Swapping side chains on a minibinder for a CPCC domain protein

The target is a bacterial protein containing a cysteine-rich CPCC domain, and the binder is a 76-residue minibinder with three helices. All structures and binding outcomes here are computational estimates, and none has been measured.

Target sequence: MSPASSLTARMNCPCCGYPTLPERNAYEICELCNWEDDGQDEENAEEVCGGPNSDYSLAEARKNFKLYRVMYAPERDQRITGRDSPLEYDTKGRLMAAFESMLGGEQVSRAELEAEIERLERLLQDETTRQVREYERKHSGA

Starting binder: QLSRKTQLKVLKNELREIEASGYKELLEEFKELVKAIVEYAKEHPDEKDDDGSNPFTKEQIEKMNELIEEARKLLQ

Computed backbone of the complex, before any changes:
């Protein structure tokens, strides 16, 4: 894991607001909301810019995240599964709570919160990999 | 079809595993591929990746598949 991915060095995702990005403007993909950070921010939040986030503006993505825990509207979800699995949805909820505890000055050990955040992020990453391997198996015949 | 964003997430997951393993040459190949993908995206901001178009070049897709398979063999 690179030094930029430590929680103290992280940047907030412009869509969900949580510290999920190692740096801004580097096309990093937020594990919570799936926004790919192409540098959009407040000055162009209402604009549909195209690129990696397709026909979503940052403003629409923010609204969707508040409702659905992902940048996508349910009828236009672009992931291969079309939605969060129950594992993903629950894990995202726990991850958001962990971030909020750390920001709120909770007296639980910071090291324990950081370890829990990293564990939850790995669960999301592993689920993505599992979904893709399953997709490849069904469509590639390997 | 897998979207560009989904494929990039998997590529970065594999990069994370390779970084932990210490396979230096494979790590550099993955980093170069990610850099090229990001540069392509910056040069083609209007391309759609979920409507049947793929913003990766054919060469990038082929290289991505090669690196992922090589990583999977080495990291078993």
């Amino acid at each position: 894991m690179s030094p930029a991915s430590s929680l103290t060095a992280r940047m907030n995702c412009p869509c969900c607001g949580y510290p999920t990005l190692p740096e801004r403007n580097a096309y990093e993909i937020c594990e919570l909301c799936n926004w790919e950070d192409d540098g959009q921010d407040e000055e162009n939040a209402e604009e549909v810019c195209g690129g990696p986030n397709s026909d979503y503006s940052l403003a629409e993505a923010r609204k969707n995240f508040k409702l659905y825990r992902v940048m996508y509207a349910p009828e236009r979800d672009q992931r291969i599964t079309g939605r969060d699995s129950p594992l993903e949805y629950d894990t995202k909820g726990r991850l958001m709570a962990a971030f909020e505890s750390m920001l709120g000055g909770e007296q639980v050990s910071r090291a324990e919160l950081e370890a829990e955040i990293e564990r939850l992020e790995r669960l999301l990453q592993d689920e993505t990999t599992r979904q893709v391997r399953e997709y490849e198996r069904k469509h590639s015949g390997a | 079809q897998l979207s560009r964003k989904t494929q990039l997430k998997v590529l970065k997951n594999e990069l994370r595993e390779i970084e932990a393993s210490g396979y230096k040459e494979l790590l550099e190949e993955f980093k170069e591929l990610v850099k090229a993908i990001v540069e392509y995206a910056k040069e083609h901001p209007d391309e759609k990746d979920d409507d049947g178009s793929n913003p990766f070049t054919k060469e990038q897709i082929e290289k991505m598949n090669e690196l992922i398979e090589e990583a999977r063999k080495l990291l078993q």

The site has two sides. One is a target helix running through Arg122, Gln125, Thr129, Val132 and Glu136. The other is a patch of strands and loops, including Tyr27, Ile29, Glu36 and Pro52. The binder's first helix touches both. Each mutant is built on the best design so far, which we call the template.

Grafting N13Y and P45L onto the starting template is predicted to loosen its grip sharply. The binder's Asn13 hydrogen-bonds to the target's Thr129 and Gln125 backbone, while its Pro45 makes a backbone hydrogen bond with target Gly51. The mutant cannot be placed on the target with confidence. Tyrosine may be too bulky for asparagine's polar niche, but either swap could be responsible.

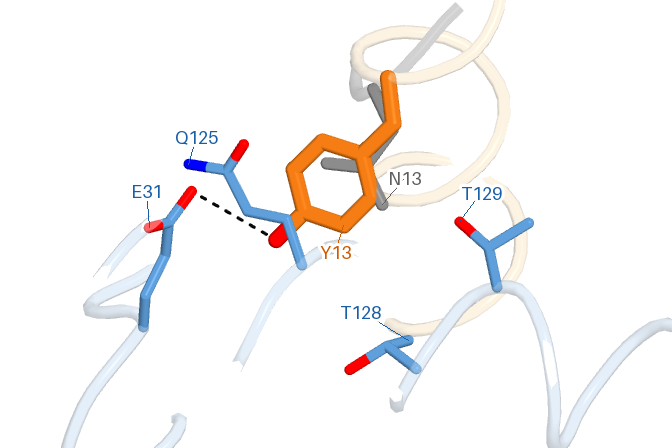
N13Y near target Glu31, Gln125, Thr128 and Thr129, with the old side chain gray, the new one orange and target residues blue. Throughout, dashed lines are the polar contacts of just the one model drawn; the text counts only contacts that most of the models share.

With L8I, the modelled interaction is reinforced, and this mutant becomes the template. Both side chains rest against the target's Ile29 from the first helix. Isoleucine branches closer to the backbone and may fit this hydrophobic neighbor better. Elsewhere, the binder's Pro45 replaces its Val38 and Ala41 against target Tyr27.

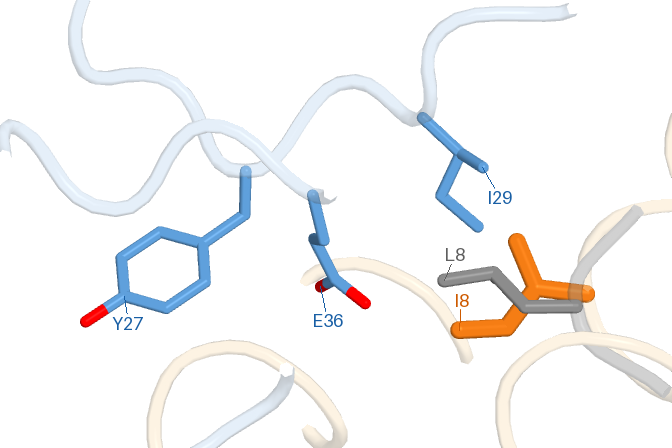
L8I with target Tyr27, Ile29 and Glu36.

The K31E and F56I mutant's predicted engagement fades. Position 31 is in the binder's second helix and 56 is in a loop, and neither holds a lasting target contact before or after. Small packing changes appear elsewhere, but offer no clear explanation.

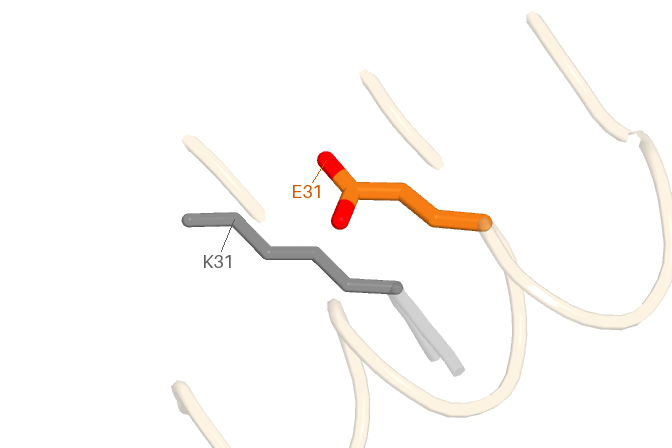
K31E, with no target residue close enough to draw.

Grafting K31E alone onto the template loosens its computed grip. The charge reversal is therefore unfavorable here even without F56I. The binder's Lys5 leaves target Pro52 and its Asp46 loses a hydrogen bond to target Gly51, so any effect seems indirect.

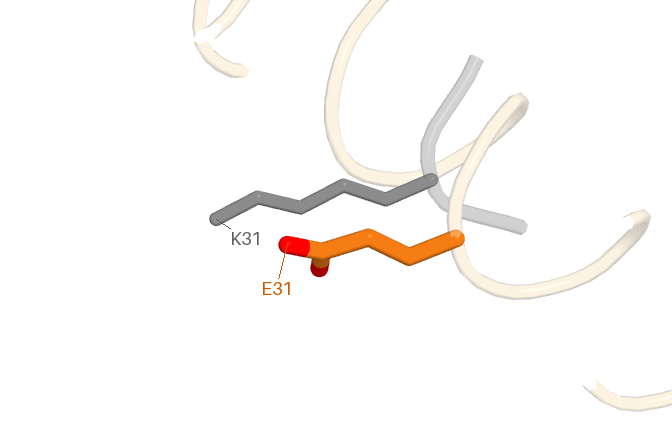
K31E alone, with no target residue in drawing range.

Under S53G, the interaction is expected to be undermined. Neither serine nor glycine touches the target consistently from this binder loop. Glycine may make the loop too flexible, though the contacts leave the cause open.

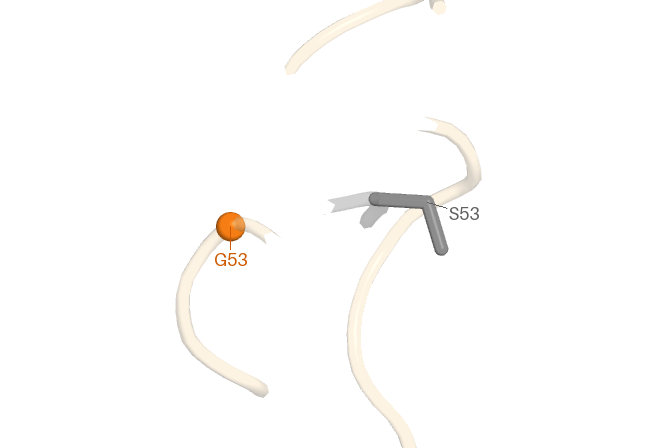
S53G, with the old binder laid onto the new pose and no target residue close enough to draw.

The K35E mutant's engagement likely fades. This second-helix position makes no stable target contact with either charge, yet the binder shifts. Its Glu59 and Lys63 reach target Tyr27, while its Arg4 loses a salt bridge to target Glu36, which may be a poor trade.

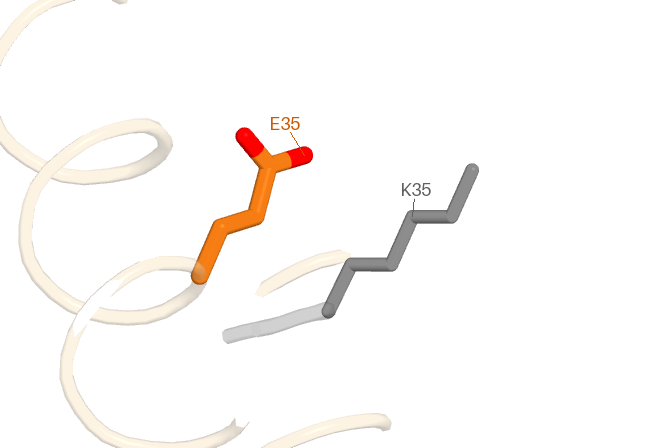
K35E, with the old binder overlaid on the new pose and no target residue in range.

Adding R4Y and V10T loosens the template's predicted grip considerably. Both lie in the first helix. Tyr4 still hydrogen-bonds to target Glu36, but cannot supply arginine's salt bridge. The more polar Thr10 only grazes target Val132, where valine packed. Losing either the charge pair or the hydrophobic contact could account for the drop.

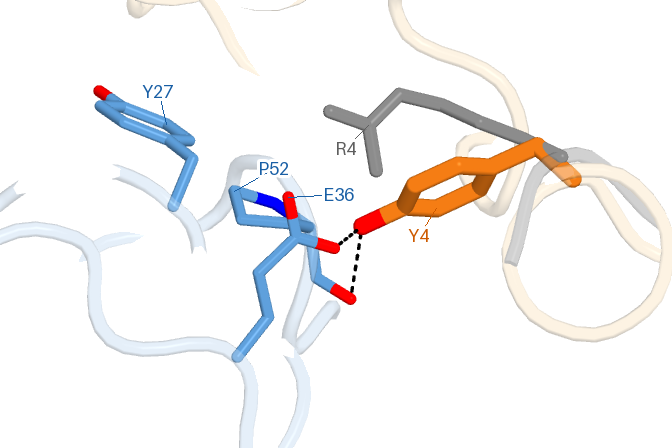
R4Y with target Tyr27, Glu36 and Pro52.

With Q1S and E47R, the computed interaction is badly undermined. Ser1 keeps the N-terminal backbone hydrogen bond to target Tyr135. In the binder's loop, Glu47 sat near the like-charged target Glu36, so arginine looks attractive on paper. But Arg47 finds no lasting partner, and glutamate's contacts with target Gly51 and Pro52 vanish. That loss is a plausible cause, although the swaps are not separated.

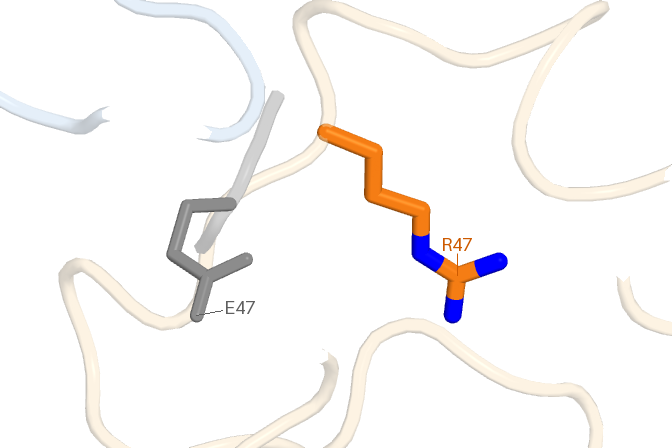
E47R, with the old binder laid onto the new pose and no target residue near enough to draw.

The R72Q mutant's modelled engagement falls steeply. From the binder's third helix, Arg72 forms a salt bridge with target Glu136 and lies against target Arg133. Neutral glutamine keeps neither contact, and the binder shifts. The bridge appears to be worth more than relief from the neighboring positive charge.

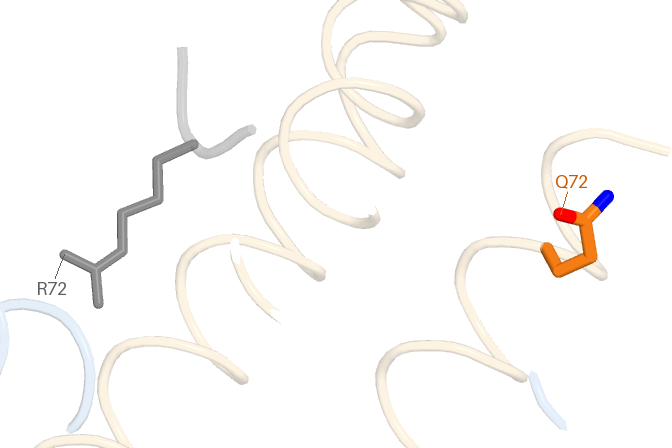
R72Q, with the old binder overlaid on the new pose and no target residue in range.

Grafting Q1N and L2R onto the template is expected to loosen its grip. At the binder's N-terminus, Asn1 loses the backbone hydrogen bond to target Tyr135. Arg2 keeps leucine's packing against target Ile80 and Tyr135, but trades Val132 for a salt bridge with Glu136. The new bridge apparently cannot offset the losses.

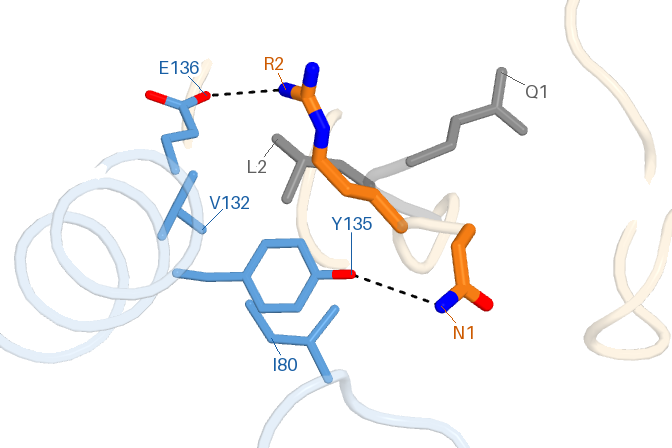
Q1N and L2R with target Ile80, Val132, Tyr135 and Glu136.

Due to T6Q, the predicted interaction is severely undermined. In the first helix, Thr6 only brushes target Val132, whereas the longer glutamine reaches target Arg79 and Ile80. Meanwhile, the binder's Lys5 stops packing against target Pro52. Extra bulk here may disturb how the helix sits.

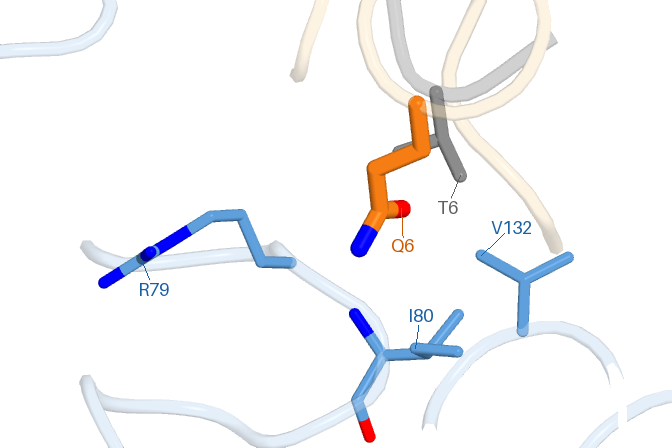
T6Q with target Arg79, Ile80 and Val132.

The K9Y and P45S mutant's engagement likely fades. The first helix's Lys9 lies against target Ile29 and hydrogen-bonds to Asn34, and tyrosine abandons both for Glu31 and Thr128. In the binder's loop, Ser45 keeps proline's contact with target Tyr27 and adds Pro52. Lysine's lost contacts are a reasonable suspect, though serine may also contribute.

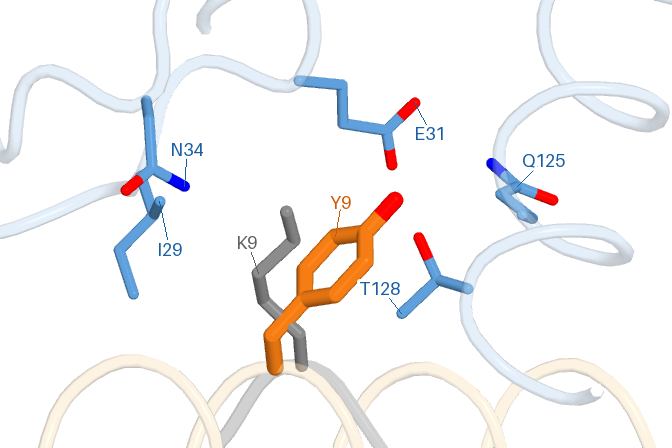
K9Y with target Ile29, Glu31, Asn34, Gln125 and Thr128.

Grafting L27A and K31E onto the template improves its predicted grip, and both carry forward. Neither second-helix position contacts the target steadily, before or after, but the binder's Val38 and Ala41 return to target Tyr27. Since K31E alone fares worse on the same template, L27A makes the difference in this pairing. The smaller alanine may let the helices settle differently.

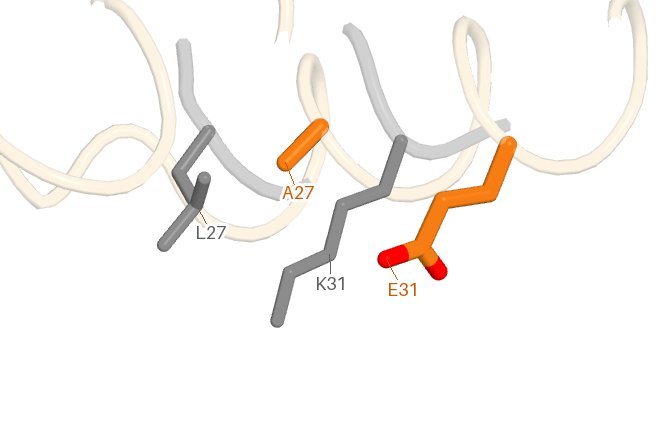
L27A and K31E, with no target residue close enough to draw.

With A20E and F56I, the modelled interaction is reinforced, giving a new template. Ala20 had no regular partner, but Glu20 reaches from the first helix to form a salt bridge with target Arg122. The binder's Arg16 also gains one with target Asp126, while position 56 still has no steady contact. The charge pairs are the likeliest explanation, though neither swap is tested alone.

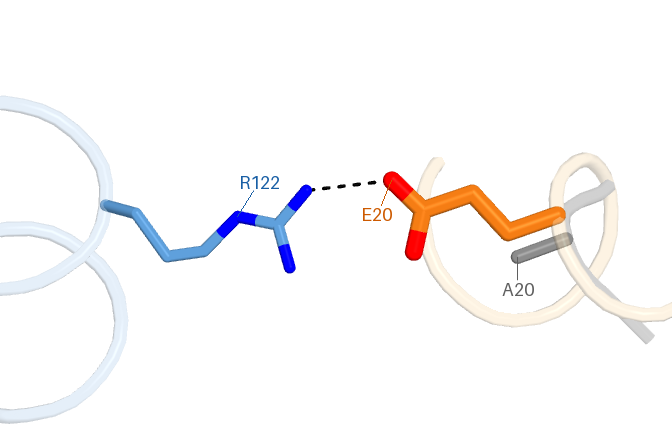
A20E with target Arg122.

The T6Y and N54L mutant's computed engagement drops sharply. Where threonine made only glancing contact, Tyr6 presses against target Arg79, Ile80, Thr128 and Val132 and hydrogen-bonds to the Ile80 backbone. In the binder's loop, Leu54 trades asparagine's contacts with target Gly51 and Pro52 for Tyr27 and Glu36. As with T6Q, crowding at position 6 is plausible, but N54L may share the blame.

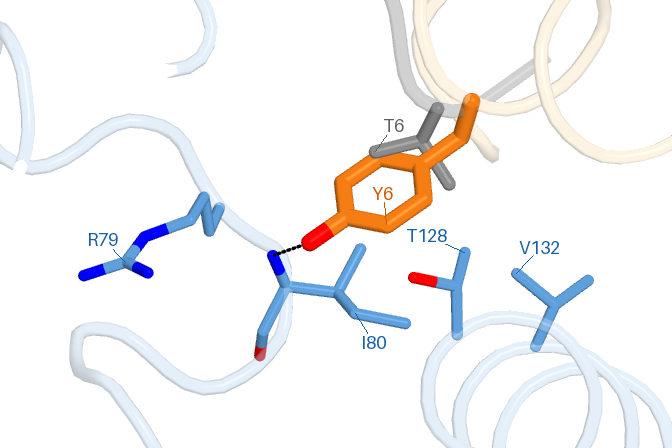
T6Y with target Arg79, Ile80, Thr128 and Val132.

Adding V38W and S53H is predicted to loosen the template's grip greatly. The second helix's Val38 touches only target Tyr27, while tryptophan also reaches Gly51 and Pro52 and hydrogen-bonds to Glu36. The binder's Arg4 loses its salt bridge to that glutamate, perhaps displaced by the large ring. Binder Ser53, which in this template hydrogen-bonds to the target's Pro52 backbone, loses its hold as histidine. Either change could be costly.

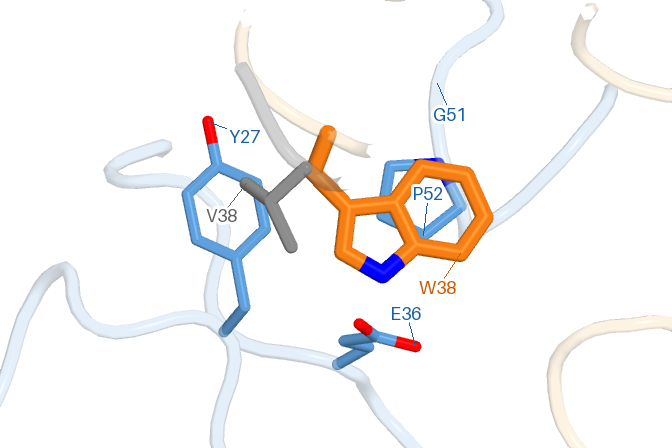
V38W with target Tyr27, Glu36, Gly51 and Pro52, with the old binder laid onto the new pose.

The best design carries L8I, A20E, L27A, K31E and F56I. It has a confidently modelled interface and is predicted to bind far better than the starting design.

Final binder: QLSRKTQIKVLKNELREIEESGYKELAEEFEELVKAIVEYAKEHPDEKDDDGSNPITKEQIEKMNELIEEARKLLQ

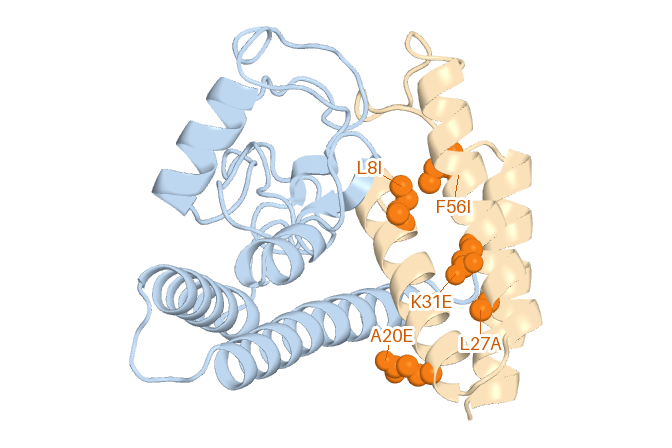
The final complex, with the target pale blue, the binder pale orange and side chains that differ from the start as orange spheres.

For this target, the predictions favor a first helix that pairs compact hydrophobic contacts with well-placed charges. Binder Ile8 covers target Ile29, Val10 meets Val132, and Leu2 lies against Ile80 and Tyr135. Binder Lys5 and Lys9 both reach across target Ile29 to hydrogen-bonding partners, and the small, polar Asn13 suits target Gln125 and Thr129. Binder positions 4, 16 and 72 want positive side chains for target Glu36, Asp126 and Glu136. Positions 12, 14 and 20 complete the charge pairing, with lysine facing target Glu28 and glutamates facing Arg133 and Arg122. Several of these preferences rest on modelled contacts alone.

Beyond that helix, the predictions favor a modest hydrophobic side chain at binder position 38 for target Tyr27, and small polar ones at 53 and 54 beside target Pro52. They argue against enlarging binder Thr6, giving up the Arg4 or Arg72 salt bridges, or adding aromatic bulk just to touch more of the target. Swaps away from the interface also need checking in context, since K31E fares differently depending on what accompanies it.